Mutating a minibinder against a UBC-like protein

The target was a UBC-like protein from Sistotremastrum, possibly a single domain of it: MLSTDDASPASGLVSETLAMEYASLRHPHHLPLGIYVLPDEASLLIWQGVWFLHQGFYANSVLKFKLVFPPNYPDAPPALQFITQVFHPLVREDGLINMEGGFSPWRPREHHVHHVLHWLKAAFKKEGLAAVSETQAWNKEAYRL

The starting binder had this sequence: MKRKLTKKEKKKVLKQGKKAYKLIMKSSDKNQIFTKKELIFFLAHYAIDNVPGVDLEVVIEFLKEKLKDL

Folding the sequences together gives this model.
């Protein structure tokens, strides 16, 4: 009943927004190479994701994650949570990644899913990793290594 | 109207799909969280990014058939 009772005009707009953003990932440069997402079969507010890393220290690794969209998306950003265990300064023990460094503030009319995915990829490169401050690090052990 | 895969394309797509499958299953978390439909979808996307000129829907159907025992 919540899905229908919460189907206010704003709820319908969230569905249309997410459908358009998912469709836009078909554009060649919107989706970063090696990252693929698909809305969960049970909910458009949850997208299953997979990241095939082809180069660098993590070559031939696969990271599984999900995107969880708030009911007021795009007024608030999605959460990105790794399912695969990830040792990274921005990634908490439960898998949640701190996106504040790339989206402070989150800008509802400018920032979309593809910006989040490109930022994610950049955060794992040598330069992005080196740019993380101690305050931003939700995993202090990973930060010190 | 989506054209069928050539024999060469089928070989490449299947190779890439199996590679992606092995990588997903080798993941350190060991948990398979994807439905079979979701898994095929991700394998197909991986394959089309590594085999130029093939259509996603055609590759999905091809991999669905070739990897039906997953």
């Amino acid at each position: 009943m919540l899905s229908t009772d919460d189907a206010s005009p704003a709820s319908g707009l969230v569905s249309e927004t997410l459908a358009m953003e998912y469709a836009s990932l078909r554009h060649p440069h919107h989706l970063p190479l090696g990252i693929y997402v698909l809305p969960d079969e049970a909910s458009l507010l949850i997208w299953q994701g997979v990241w095939f890393l082809h180069q660098g220290f993590y070559a031939n690794s696969v990271l599984k994650f999900k995107l969880v969209f708030p009911p007021n998306y795009p007024d608030a950003p999605p959460a990105l949570q790794f399912i695969t265990q990830v040792f990274h300064p921005l990634v908490r023990e439960d898998g949640l990644i701190n996106m504040e460094g790339g989206f402070s503030p989150w800008r509802p009319r400018e920032h979309h899913v593809h910006h989040v995915l490109h930022w994610l990829k950049a955060a794992f490169k040598k330069e992005g990793l080196a740019a993380v401050s101690e305050t931003q690090a939700w995993n202090k052990e990973a930060y010190r290594l | 109207m989506k054209r069928k895969l050539t024999k060469k394309e089928k070989k490449k797509v299947l190779k890439q799909g199996k590679k992606a499958y092995k990588l997903i299953m080798k993941s350190s978390d060991k948990n398979q969280i994807f439905t079979k439909k979701e898994l095929i979808f991700f394998l197909a996307h991986y394959a089309i990014d590594n085999v130029p000129g093939v259509d996603l829907e055609v590759v999905i159907e091809f991999l669905k058939e070739k990897l039906k025992d997953l």

All structures and changes in binding here were computed, not measured.

We began with two binder mutations, Leu23 to Trp and Asp49 to Tyr. Owing to this pair, the predicted complex weakened. Leu23 had rested against the target's Phe52 and Asn60, and Asp49 had hydrogen-bonded to its Tyr36. With bulky rings at both positions, no reliable pose emerged, so we kept the starting design as the baseline.

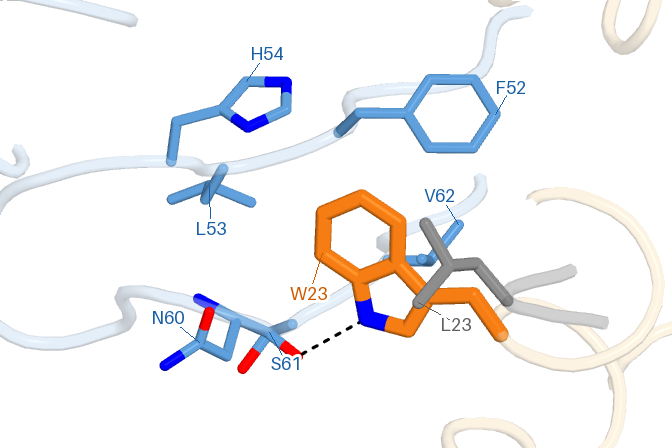
Binder Leu23 to Trp near the target's Phe52, His54 and Asn60, with the old side chain gray, the new one orange and target residues blue. The close-ups each come from a single predicted structure, whose polar contacts are dashed; the text counts only contacts that most of the models share.

The next mutant changed Phe34 and Phe41 to Leu. Computationally, it bound far less favorably than the baseline. The binder's Phe34 had lain against the target's Val50 and Lys64, and Phe41 against its Leu38. The mutant could not be placed with any certainty, perhaps because leucine, though hydrophobic, covers less surface than a ring.

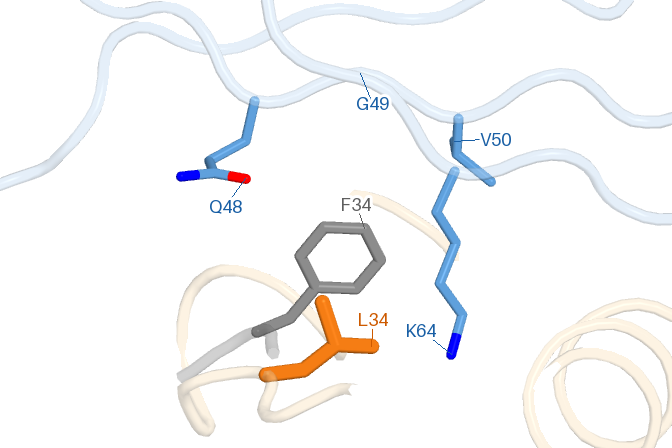
Binder Phe34 to Leu, overlaid on the baseline pose, with the target's Gln48, Gly49, Val50 and Lys64.

Then came Ala20 to Met with Leu23 to Arg. The predicted outcome was no real change in binding. Like alanine, Met20 touched the target's Phe52, while Arg23 lost that ring but kept Asn60. Elsewhere, the binder's loop picked up hydrogen bonds and its Glu38 left the target's Leu38. Gains and losses may have cancelled, and the baseline stayed.

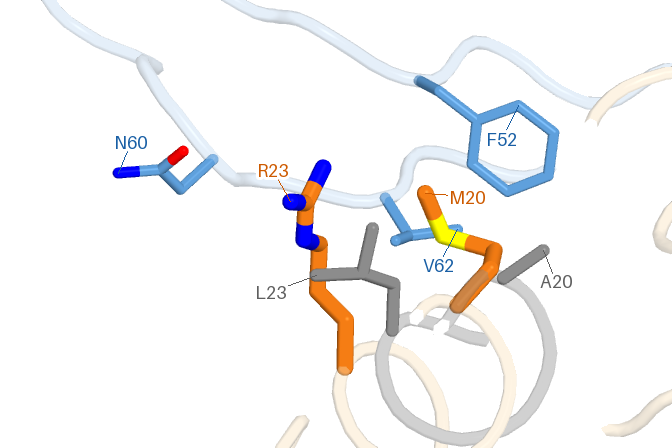
Binder Leu23 to Arg and Ala20 to Met, with the target's Phe52, Asn60 and Val62.

We next tried Lys37 to Arg with Asp49 to Glu. With these mutations, the modelled complex strengthened. Lys37 had only grazed the target's Glu41, but arginine formed a salt bridge with it, lay against Leu38 and hydrogen-bonded to the backbone of Pro39. The binder's Glu49 kept aspartate's contacts with the target's Leu33 and Tyr36. That suggested arginine mattered more, although this pair could not prove it. The mutant became the baseline.

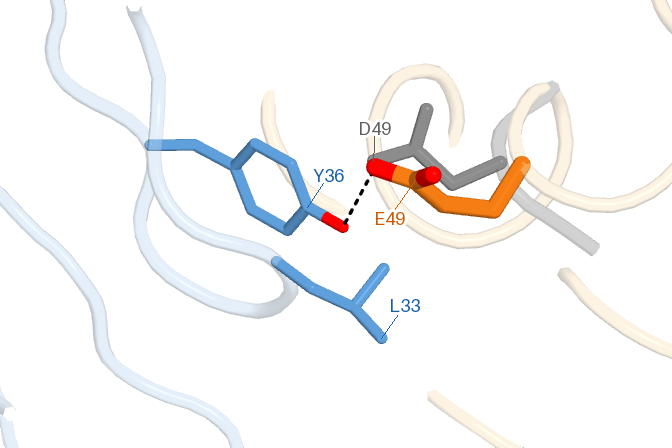
Binder Asp49 to Glu, with the target's Leu33 and Tyr36.

Another mutant combined Ile33 to Trp, Phe34 to Ile and Arg37 to Phe. It was predicted to bind much more poorly than the baseline, and it found no dependable pose. Ile33 had hydrogen-bonded through its backbone to the target's Lys64, the ring at binder position 34 was gone, and phenylalanine could supply none of arginine's polar bonds. Any of these changes could have contributed.

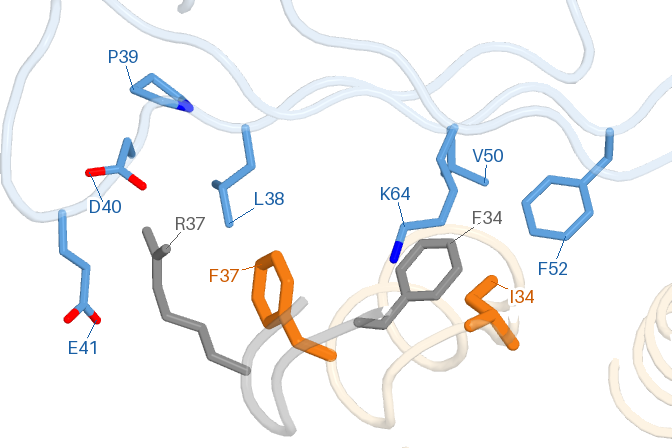
Binder Arg37 to Phe and Phe34 to Ile, with the target's Leu38, Pro39, Glu41, Val50 and Lys64.

We returned to Leu23 to Trp, this time alone. The result was a predicted loss of binding. In this baseline, leucine only brushed the target. Tryptophan spread across the target's Phe52, Leu53, His54, Asn60 and Val62, and hydrogen-bonded to the backbone of Asn60. Those contacts do not explain the loss, but they show that touching more need not score better.

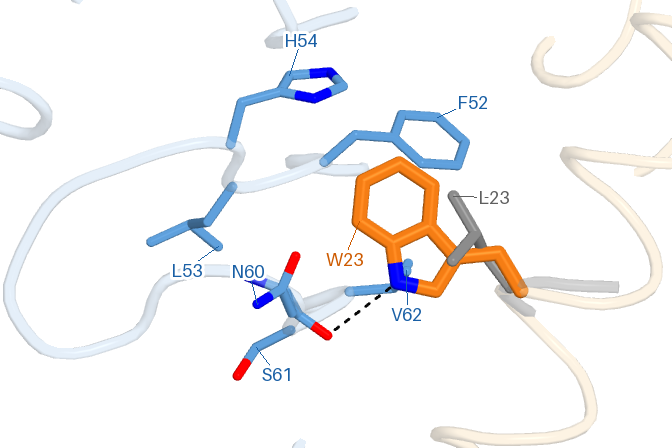
Binder Leu23 to Trp, with the target's Phe52, Leu53, His54, Asn60 and Val62.

Next were Phe41 to Tyr, Phe42 to Tyr and Leu56 to Asn. Owing to this set, the computed complex weakened sharply, and its arrangement became uncertain. Phe41 had touched the target's Leu38, and Leu56 had no lasting contact. Phe42 had sat on the target's strands, across Tyr36, Val37, Leu38, Gly49 and Val50. A hydroxyl might be costly on that largely nonpolar patch, though it was not tested alone.

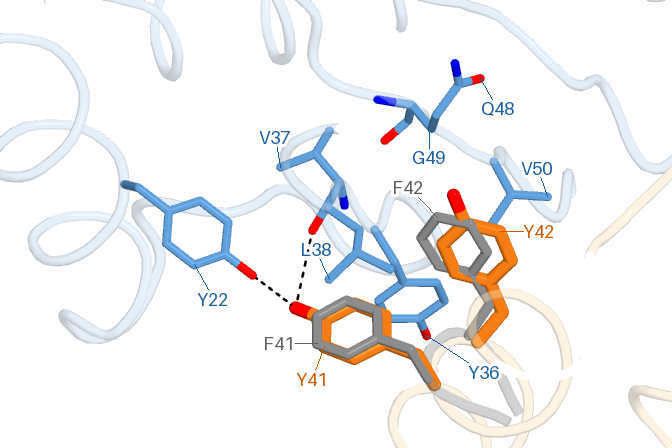
Binder Phe42 to Tyr and Phe41 to Tyr, with the target's Tyr36, Val37, Leu38, Gly49 and Val50.

Then we changed Ile24 to His. Computationally, this mutant compared very unfavorably with the baseline. From the binder's first helix, isoleucine had pressed against the target's Phe52 and Val62. With histidine there was no trustworthy pose, probably because a flat, polar ring is a poor substitute for a branched hydrocarbon against such greasy partners.

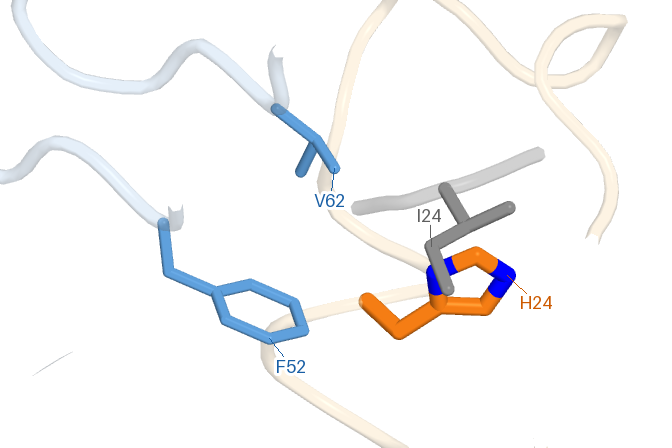
Binder Ile24 to His, with the target's Phe52 and Val62.

The following mutation was Phe42 to Glu. Its outcome was a large predicted loss of binding, with no settled position on the target. Here the ring in the binder's second helix was changed alone. Glutamate would remove its broad contact and put a charge against the target's Val37, Leu38 and Val50, which likely could not compensate for the water it shed.

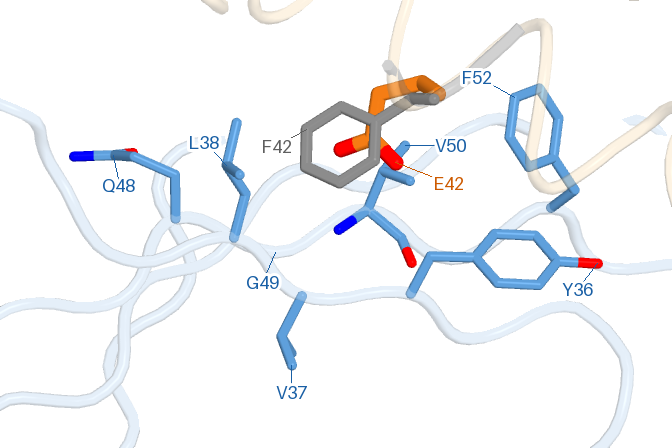
Binder Phe42 to Glu, overlaid on the baseline pose, with the target's Tyr36, Val37, Leu38 and Val50.

A turn along that helix, we tried His45 to Gln. Owing to this mutation, the predicted complex grew stronger. Both residues lay against the target's Tyr36. Elsewhere, the binder's Tyr46 gained contact with that tyrosine, and Leu23 with the target's Phe52. The flexible amide may have let its neighbors settle closer. We carried Gln45 into the baseline.

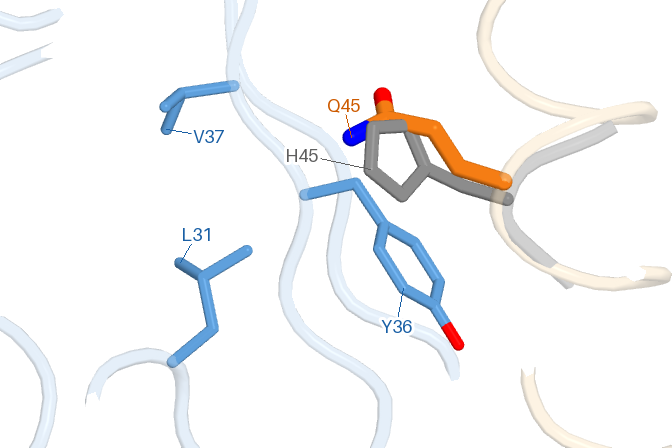
Binder His45 to Gln, with the target's Leu31, Tyr36 and Val37.

Next came Glu38 to Lys. In the calculation, this mutant bound far less well than the baseline. Glutamate had sat near the target's like-charged Asp40, but had also formed a salt bridge with its Lys64. Lysine paired with Asp40 instead, and the binder shifted, losing the loop's hydrogen bonds to the target's Lys64 and the backbone of Gln85. Relieving an apparent repulsion seems to have cost a more useful attraction.

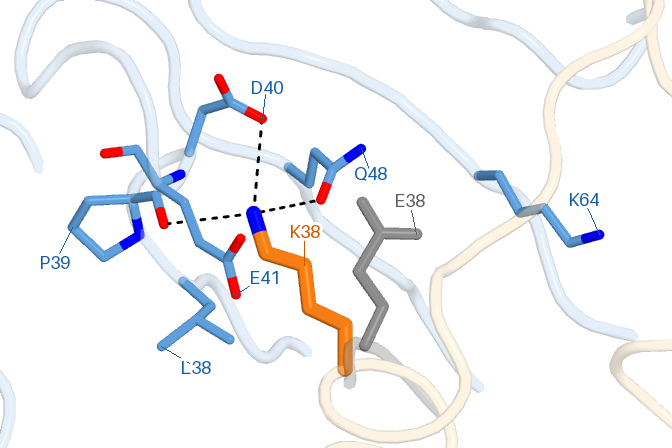
Binder Glu38 to Lys, with the target's Asp40, Glu41, Gln48 and Lys64.

We then combined Ala20 to Ser, Phe34 to Tyr and Glu38 to Gln. The predicted outcome was a steep drop in binding. Ser20 still touched the target's Phe52, and Tyr34 traded contact with its Val50 for a hydrogen bond to the Gly49 backbone. Neutral Gln38 lacked the salt bridge to the target's Lys64, and the same loop bonds disappeared. That echoed the lysine mutant, although the blame could be shared.

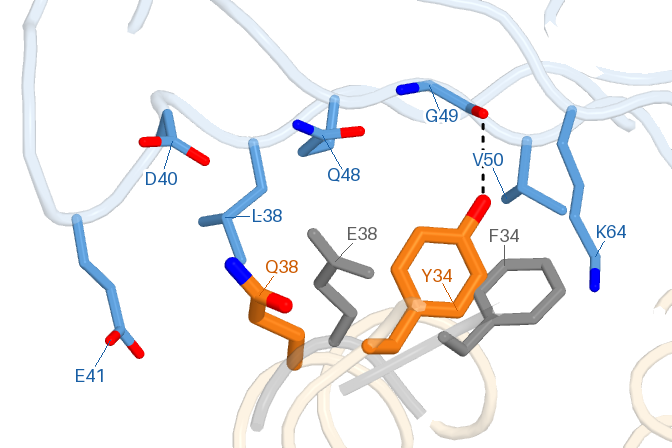
Binder Glu38 to Gln and Phe34 to Tyr, with the target's Asp40, Gly49, Val50 and Lys64.

Another mutant carried Phe41 to His, Glu49 back to Asp, and Lys68 to Pro. Through these mutations, the modelled complex strengthened. His41 kept the contact with the target's Leu38, Asp49 kept those with Leu33 and Tyr36, and position 68 still had no stable partner. The binder's Leu56 newly reached the target's Arg26, but the contacts did not reveal which mutation helped. All three entered the baseline.

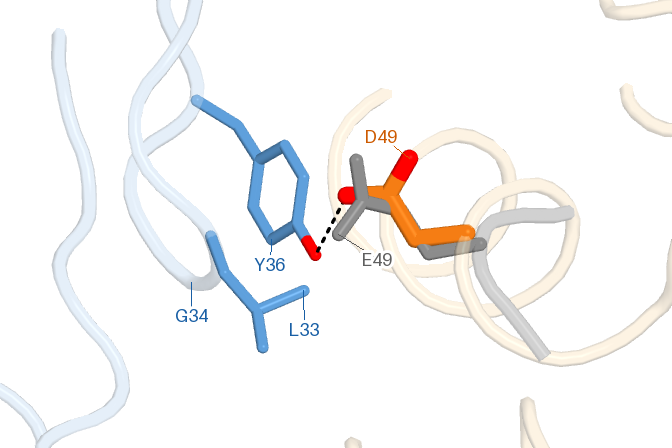
Binder Glu49 to Asp, with the target's Leu33, Gly34 and Tyr36.

Then we tried Leu23 to Phe with Gln32 to Lys. Computationally, this mutant bound less favorably than the baseline. Phe23 kept the target's Phe52 and added His54 and Asn60. In the loop, however, Lys32 lost glutamine's hydrogen bond to the target's Thr84, and the binder's Asp29 let go of Thr84 and Gln85. Either the loosened loop or another large ring at position 23 could have been responsible.

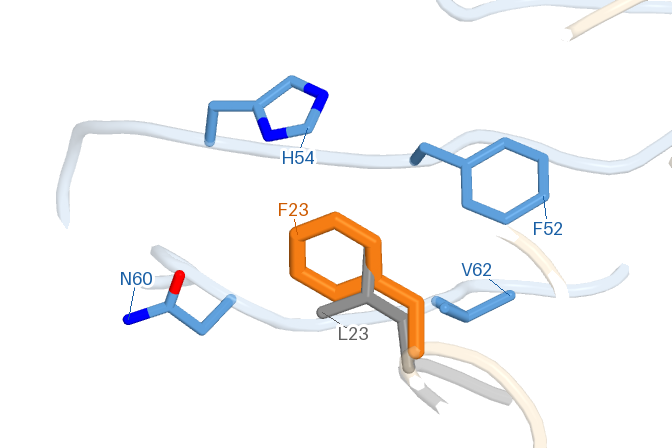
Binder Leu23 to Phe, with the target's Phe52, His54, Asn60 and Val62.

Next we combined Asp29 to Glu, Glu38 to Gln and Phe42 to His. The outcome was a major loss of predicted binding, and the binder adopted a different pose. Glu29 left the target's Thr84 and Gln85 for Leu31, Gln38 had no persistent partner, and His42 left phenylalanine's patch for the target's Phe52. Disturbing several anchors together probably let the binder slip.

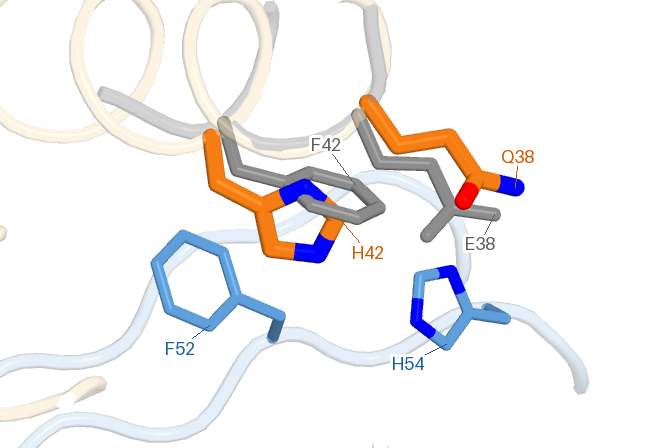
Binder Phe42 to His and Glu38 to Gln, with the baseline overlaid on the new pose, beside the target's Phe52 and His54.

We also changed Arg37 back to Lys. Owing to this reversal, the predicted complex weakened. Lysine still formed the salt bridge with the target's Glu41, but lost the contact with Leu38 and the hydrogen bond to the Pro39 backbone. So charge was apparently only part of the story, with arginine's broader tip able to engage side chain and backbone together.

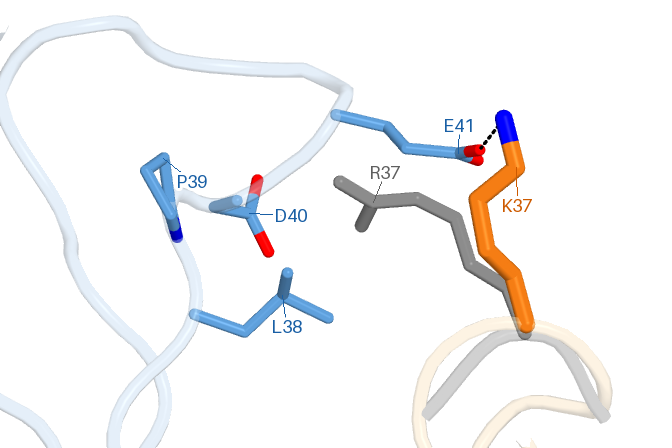
Binder Arg37 to Lys, with the target's Leu38, Pro39, Asp40 and Glu41.

Then came Phe42 to Leu with Gln45 to Val. This mutant was computed to bind far worse than the baseline, without a well-defined pose. Leucine probably covered less of the patch beneath Phe42. In this baseline, Gln45 also hydrogen-bonded to the backbone of the target's Val37, which valine's side chain cannot do. The two effects could not be separated.

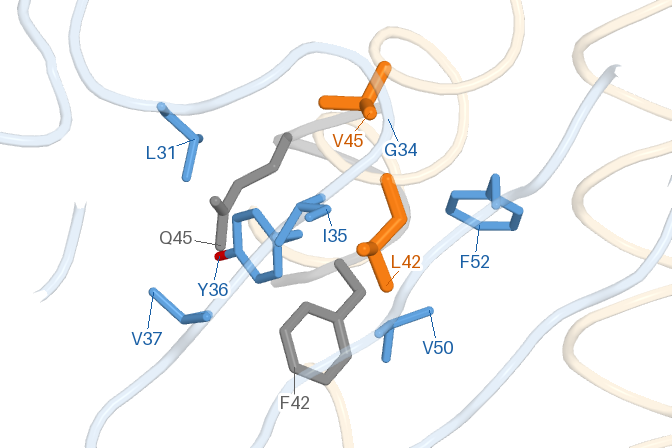
Binder Phe42 to Leu and Gln45 to Val, with the target's Tyr36, Val37, Val50 and Phe52.

That left the baseline carrying Lys37 to Arg, Phe41 to His, His45 to Gln and Lys68 to Pro as the best design. It had a confidently modelled interface and was predicted to bind far better than the start.

Its sequence was: MKRKLTKKEKKKVLKQGKKAYKLIMKSSDKNQIFTKRELIHFLAQYAIDNVPGVDLEVVIEFLKEKLPDL

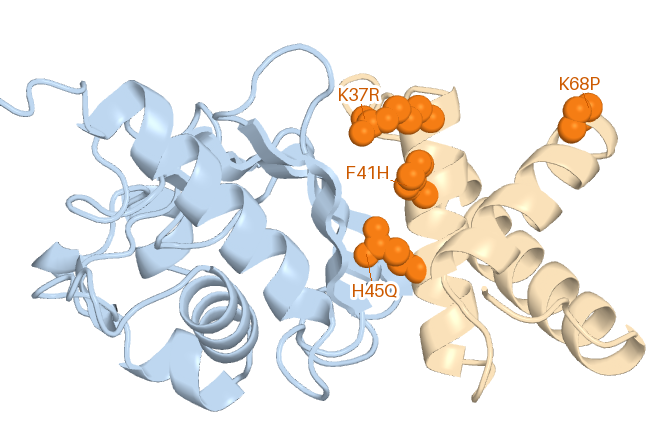
The whole final complex, with the target pale blue, the binder pale orange and side chains that differ from the start as orange spheres.

So what did this target want? The predictions favored a hydrophobic center on its strands: binder Phe42 over the target's Tyr36, Val37, Leu38 and Val50, and binder Ile24 against its Phe52 and Val62. They also favored keeping the binder's Phe34 against the target's Val50 and Lys64, although it was never changed alone.

Around that center, they favored specific polar partners. Binder Arg37 served the target's Glu41 and Pro39 backbone, Glu38 its Lys64, and Gln45 and an acid at position 49 its Tyr36. The loop's Asp29 and Gln32 held the target's Gln85 and Thr84, and histidine was acceptable at binder position 41. The predictions argued against polar replacements at binder positions 24 and 42, large rings at 23, and giving up the negative charge at 38.